Student: The site that interests me has a phenylalanine lying out on a β-strand, its ring facing an 89-residue minibinder. The target is a bacterial DUF1737 domain-containing protein, possibly just one domain of it.

Target sequence: MKGYRFITSDDTSEFCHRVTEAISNGWKLYGEPKMTFDKKRGVMRCAQAVIKNSPQKKYSKKMKLSSI

Starting binder: GNGDDYGKLTEADADLFLQFLIENPMPDDDAVNAIMSQFDGEMSREDARSLRRFIRAMDEEVAERGVSRELRRLWRRIRRELRRRLREM

Predicted complex (target, then binder):
Amino acid sequence: MKGYRFITSDDTSEFCHRVTEAISNGWKLYGEPKMTFDKKRGVMRCAQAVIKNSPQKKYSKKMKLSSI
Amino acid sequence: GNGDDYGKLTEADADLFLQFLIENPMPDDDAVNAIMSQFDGEMSREDARSLRRFIRAMDEEVAERGVSRELRRLWRRIRRELRRRLREM
Repeated sequence: MKGYRFITSDDTSEFCHRVTEAISNGWKLYGEPKMTFDKKRGVMRCAQAVIKNSPQKKYSKKMKLSSI
Repeated sequence: GNGDDYGKLTEADADLFLQFLIENPMPDDDAVNAIMSQFDGEMSREDARSLRRFIRAMDEEVAERGVSRELRRLWRRIRRELRRRLREM
């Protein structure tokens, strides 16, 4: 079973807590963290995607999959 | 902000989510699940308002950036599911 989550928060300790909590519950980081400035609120927003369970399907035969 | 302004998804998060989708292609269902998981519980009126602002911001970002046909299609699907969730509150 595979699941994704997109974790967002202000750039505070809350972001670290939410990501750490996900890791503690068996989620792994997926992709790089992202940040942007929220002009309306004057704060930085952070995001990190996480994924749970092992990849079950992958492109081990790279070019053959693309020709299918 | 003053308590009421902190929805689960903000207008600024559209930039983050679009950047994520551009850099990390994923199956459509997985992208939908990633964003929808933020709305698993009850949605307050303020949460719904924030989500509508997020949708509008995503529409603008997608239009301005000239994203691929594939990504535009994915966003339309995500938007449909988000709107469906709004109706069910």

Tutor: That is the target's F6, on a sheet that the binder's first two helices rest against. All structures and binding changes here come from computation, with nothing measured in a lab.

Student: The first trial is A12N+E23N, in helix 1. A12 sits against target D38, and E23 forms a salt bridge with target K34. Is this variant a stronger binder?

Tutor: No, it is predicted to be far weaker. No reliable pose emerges, so there are no new contacts to read. Losing the charge pair or crowding alanine's spot could each be responsible.

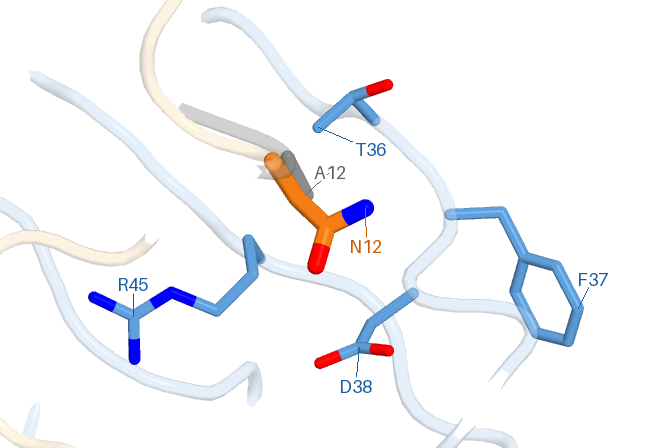
A12N beside target T36, F37, D38 and R45, with the old side chain gray, the new one orange and target residues blue. Dashes in these pictures mark polar contacts in a single prediction; a bond that most other predictions lack is treated as absent in the text.

Student: What is the expected outcome of T10E+L16H? Loop residue T10 grazes target D38 and R45, while L16, in helix 1, lies across target F6, K34, M35, T36, R45 and A47.

Tutor: Probably diminished binding. E10 packs against R45, but H16 loses F6 and R45. A polar ring may suit this patch less well than leucine, though the substitutions aren't tested separately.

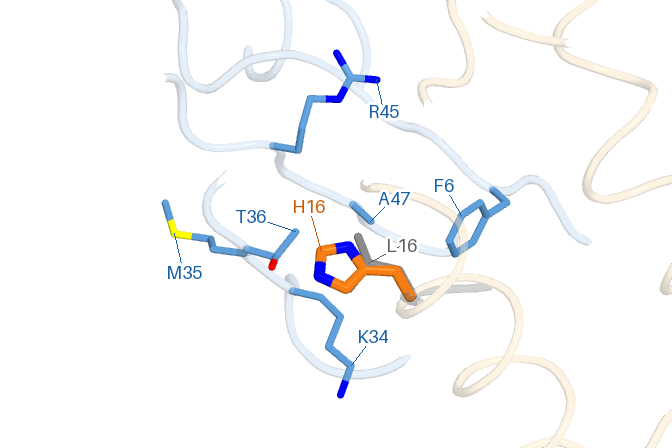
L16H with target F6, K34, M35, T36, R45 and A47, the old binder overlaid on the new pose.

Student: In helix 1, D13 touches target T8 and pairs with target R45, and F20 contacts target F6, Y30 and A49. Would D13E+F20Y be preferred over the current lead?

Tutor: Neither is predicted to bind better. E13 keeps the salt bridge and hydrogen-bonds to T8. Y20 hydrogen-bonds to target Q48 and the backbone of Y30, E32 and A49, while binder K8 loses its backbone bond to T8. The new bonds may merely repay the cost of taking polar groups out of water.

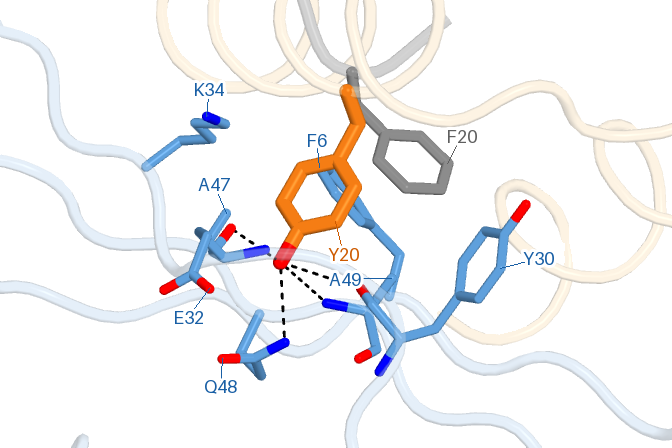
F20Y among target F6, Y30, E32, K34, A47, Q48 and A49.

Student: Should I worry about Y6H+D13N? The binder's Y6 is a loop residue with no lasting contact, and D13 has that salt bridge to target R45.

Tutor: Yes, binding is predicted to worsen. H6 finds no partner, and N13 has only a hydrogen bond to R45. The pose shifts, and binder K8 and Q38 lose their hydrogen bonds to the target. The missing negative charge is the likelier cause.

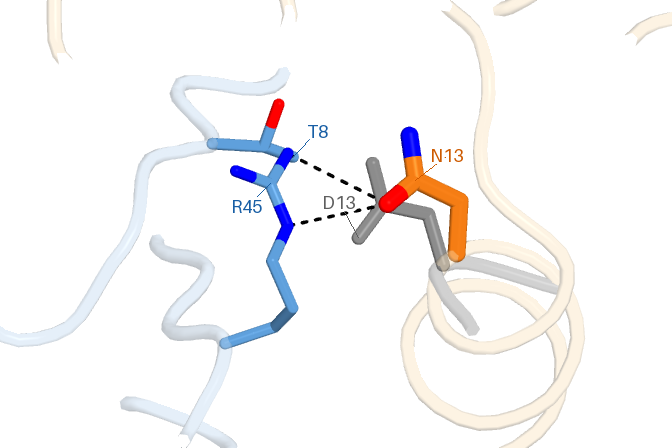
D13N next to target T8 and R45.

Student: The binder's Q38, in helix 2, hydrogen-bonds to the backbone of target F6. Is Q38H predicted to be an improvement?

Tutor: Yes, an improvement, and it becomes the current lead. H38 keeps that bond and also packs against target T8. Binder K8 moves its backbone bond from T8 to target R45, binder A12 reaches R45, and binder Y6 meets target E14. Histidine plausibly offers glutamine's hydrogen bonding plus a flat packing surface.

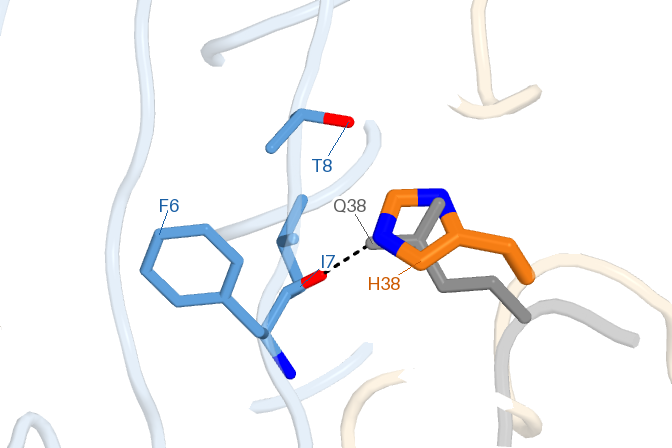
Q38H alongside target F6, I7 and T8.

Student: Is G7Q+F17K+Q19D a stronger binder? Loop residue G7 skims target T8 and R18. In helix 1, F17 rests on target F6, and Q19 brushes target K34 and M35.

Tutor: No, it is predicted to be much weaker, with no trustworthy pose. Replacing a ring-to-ring contact with a charged lysine is a natural suspect, but the other substitutions may contribute.

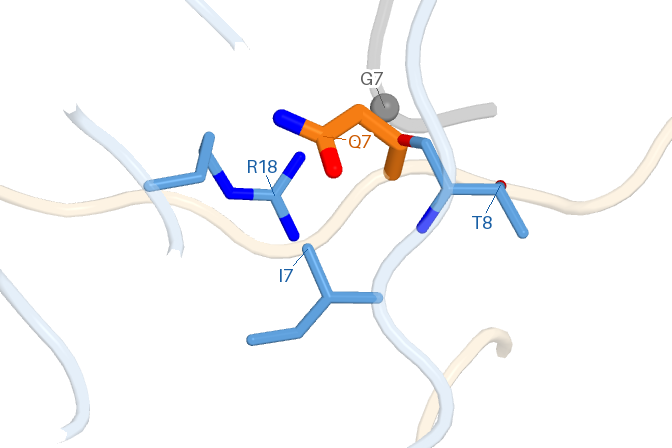
G7Q near target I7, T8 and R18, the variant overlaid on the earlier design's pose.

Student: What should I expect from N33H? N33, in helix 2, only just reaches target Y4.

Tutor: Probably weaker binding. H33 makes no lasting contact, and binder H38 stops packing against target T8. The contacts don't explain how that effect travels.

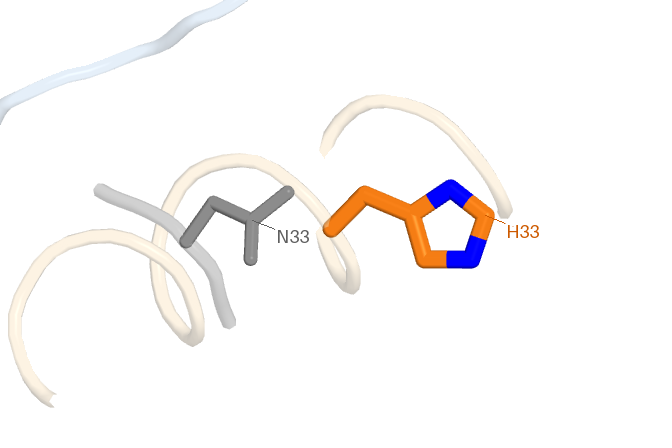
N33H, with the old binder overlaid on the new pose and no target residue close enough to draw.

Student: Would D13Y be preferred? In the current lead, D13 nestles against target T8 and R45, hydrogen-bonding to the first and salt-bridging the second.

Tutor: No, the current lead is predicted to bind far better, and the variant has no dependable pose. Tyrosine removes the charge and adds bulk. Together with the glutamate and asparagine variants, this suggests R45 needs an acidic partner here.

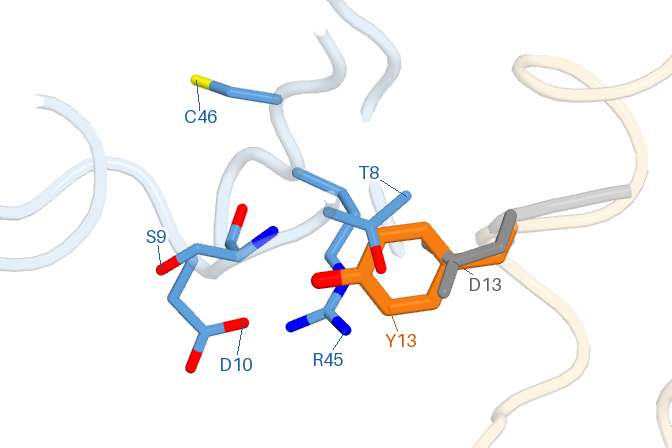
D13Y by target T8, S9, D10, R45 and C46, the variant overlaid on the earlier design's pose.

Student: D15, in helix 1, hydrogen-bonds to target T36, and loop residue M26 leans on target Y4. Is D15P+M26A cause for concern?

Tutor: Yes, predicted binding falls sharply. P15 touches T36 without the hydrogen bond, and A26 no longer reaches Y4. The pose moves, and binder A12 and D13 stop packing against target R45. Proline may distort the helix, while alanine gives up hydrophobic surface. Either could matter.

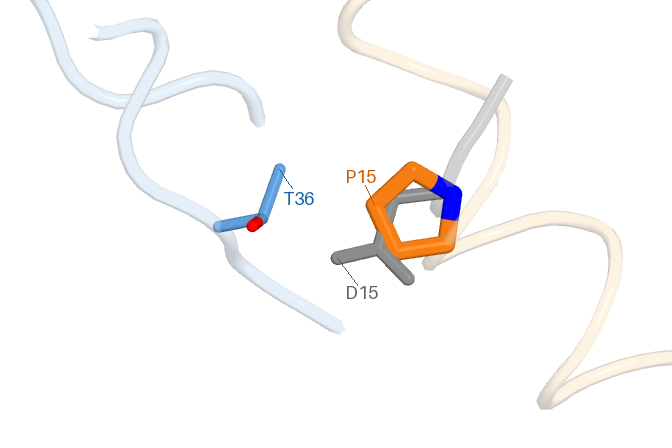
D15P next to target T36.

Student: Is F20A+V32A predicted to improve on the current lead? F20 lies against target F6, Y30 and A49, while V32, in helix 2, has no regular target contact.

Tutor: Yes, and it becomes the current lead. A20 only grazes target F6 and K34, A32 stays clear of the target, and binder L16 leaves F6. However, binder Q19 now packs against K34, and binder E23 meets target G31 and hydrogen-bonds to the backbone of target E32. Removing the ring may let helix 1 settle closer, though V32A could share the credit.

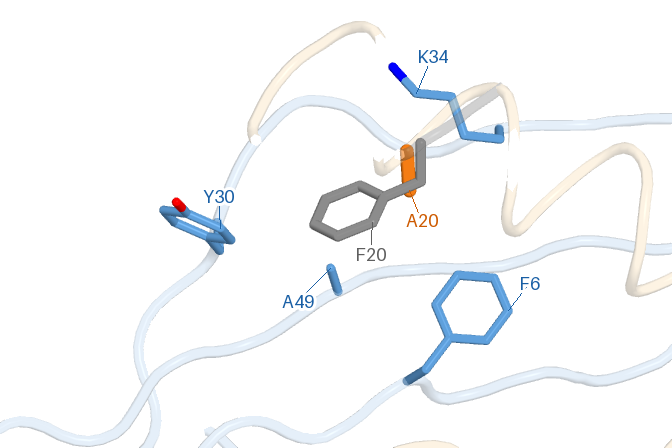
F20A with target F6, Y30, K34 and A49.

Student: The binder's Y6 now touches target D10, and its D30, in helix 2, touches target Y4. Does Y6E+D30V bind more strongly?

Tutor: No, far more weakly by prediction. E6 lies against target E14, and V30 still touches Y4. Binder P25 loses its backbone bond to target Y30, binder P27 leaves Y4, and binder R85 nears target K61. Like charges meeting and a loosened loop could both contribute.

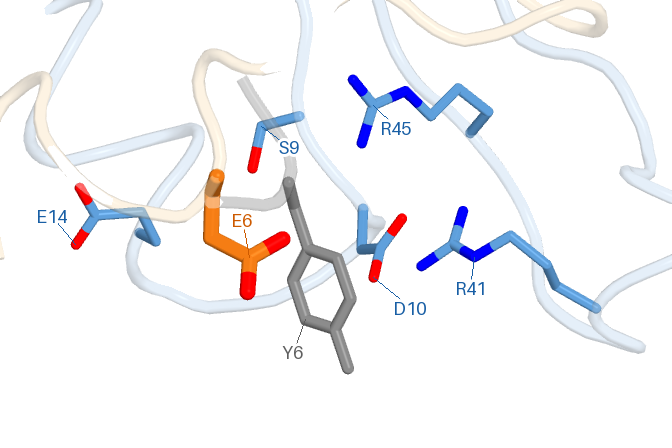
Y6E near target S9, D10, E14, R41 and R45.

Student: What is the expected outcome of D28P+E46A+A63R? D28 is in helix 2, the others are in helix 3, and none is in steady contact with the target.

Tutor: Probably improved binding, so this is now the current lead. The new residues stay off the target too, leaving the gain unexplained by contacts. Proline might steady the start of helix 2, or the more positive net charge might help, but both are guesses.

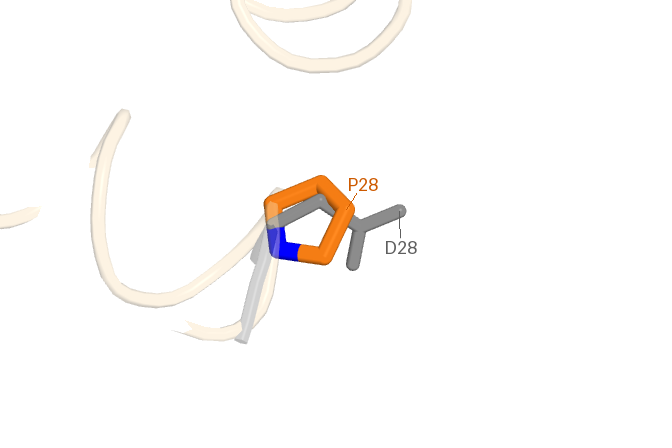
D28P, with no target residue near enough to draw.

Student: Would G3E+Y6N+L71M be preferred? In the binder's opening loop, G3 skims target R41, and Y6 now only brushes target E14 and R18. L71, in helix 4, has no target partner.

Tutor: No, neither design has a predicted edge, so the current lead stays. None of the new residues holds a contact, and there was probably little to lose.

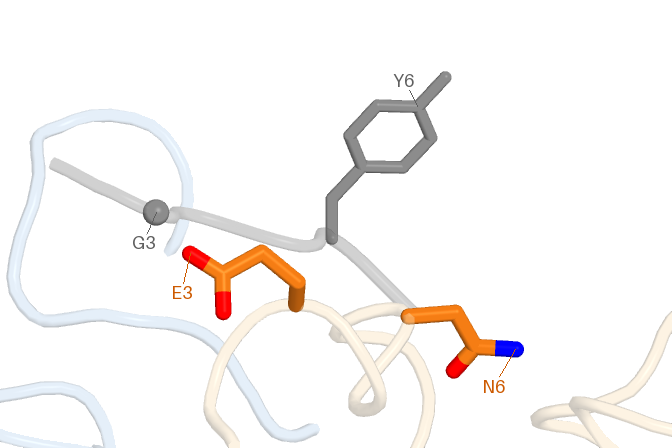
Y6N and G3E, with the old binder overlaid on the new pose and no target residue close enough to draw.

Student: G3V+Y6H+F17Y changes those same lightly engaged loop residues, plus F17, which rests on target F6. Should I be worried?

Tutor: Yes, binding is predicted to decline. V3 has no steady partner, H6 makes a backbone hydrogen bond to target R45, and Y17 stays on F6. Despite new contacts along helix 1, binder H38 loses its F6 packing and its hydrogen bond to target T8, and binder D13 stops packing against R45. The added hydroxyl may disturb that cluster, but H6 appears in both weaker variants containing it, so blame is uncertain.

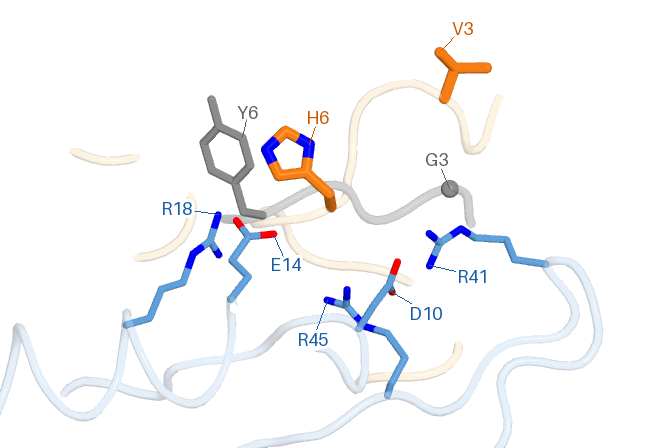
Y6H and G3V with target D10, E14, R18, R41 and R45.

Student: In helix 1, E11 forms a salt bridge with target K40, and A12 contacts target D38 and R45. Loop residue N24 touches target Y30. Is E11Y+A12G+N24A a predicted improvement?

Tutor: No, a large step backward. Y11 merely lies against K40, G12 trades its packing for a backbone bond to D38, and A24 still touches Y30. Binder T10 gains contacts with D38 and target R41, but these apparently can't offset a lost charge pair and a helix that glycine may loosen.

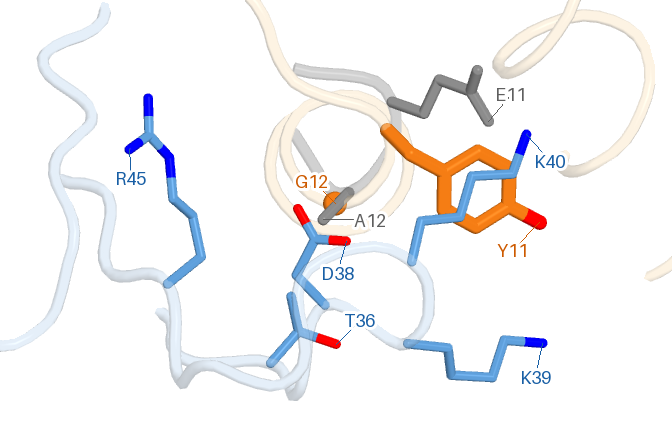
A12G and E11Y beside target T36, D38, K39, K40 and R45.

Student: Loop residue D5 makes only glancing contact with target R45. Is the D5E variant a stronger binder?

Tutor: No, it is predicted to bind about as well, and the current lead stands. E5 has no lasting contact. Keeping the charge at such a peripheral position presumably changes little.

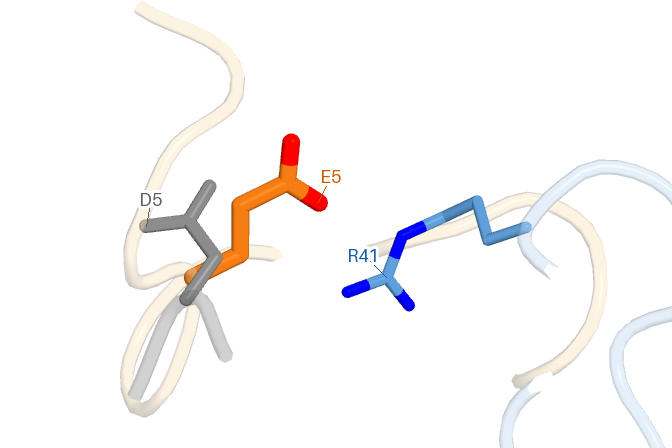
D5E near target R41.

Student: What is expected of E11W, which replaces the salt-bridge partner of target K40?

Tutor: Probably diminished binding. W11 packs against K40 but cannot pair charges with it. As with tyrosine here, an aromatic ring seems a poor substitute for the acid, and this time the substitution is isolated.

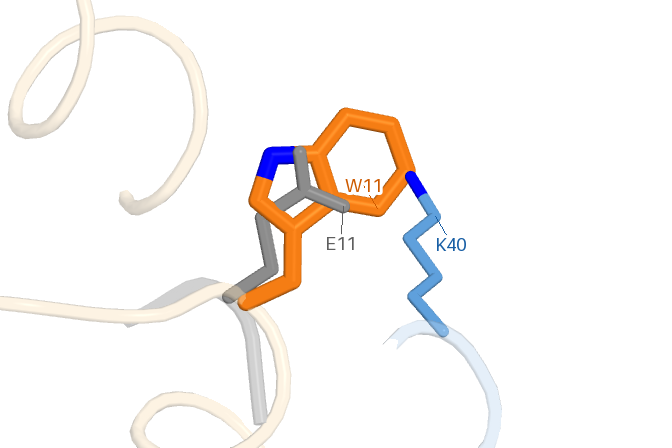
E11W next to target K40.

Student: Which design comes out best overall?

Tutor: The one carrying F20A+D28P+V32A+Q38H+E46A+A63R. Its modelled interface is confident, and it is predicted to bind far better than the start.

Final binder: GNGDDYGKLTEADADLFLQALIENPMPPDDAANAIMSHFDGEMSRADARSLRRFIRAMDEEVRERGVSRELRRLWRRIRRELRRRLREM

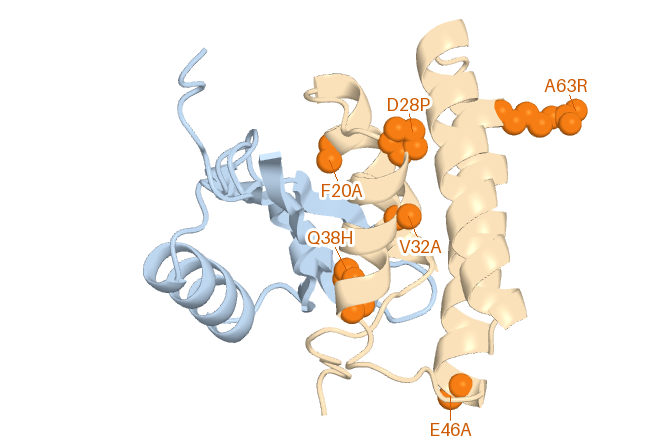
The whole final complex, target pale blue and binder pale orange, with side chains that differ from the start as orange spheres.

Student: So what does this target want from a binder?

Tutor: The predictions favor acids facing its basic side chains: binder D13 or E13 for target R45, E11 for K40 and, less certainly, E23 for K34. They also favor histidine at binder position 38, bonding to the backbone of target F6 and engaging T8.

Evidence from combined substitutions supports keeping hydrophobic L16 on the sheet, F17 on target F6, M26 on target Y4, a small A12 against target D38 and R45, and D15 bonded to target T36. Binder position 20 needs no ring, and alanine there accompanies a predicted gain.

The predictions argue against aromatics at binder positions 11 and 13 and histidine at 33. More tentatively, they disfavor proline or glycine within helix 1, charged or polar replacements for L16 and F17, and an acid at binder position 6 beside target E14.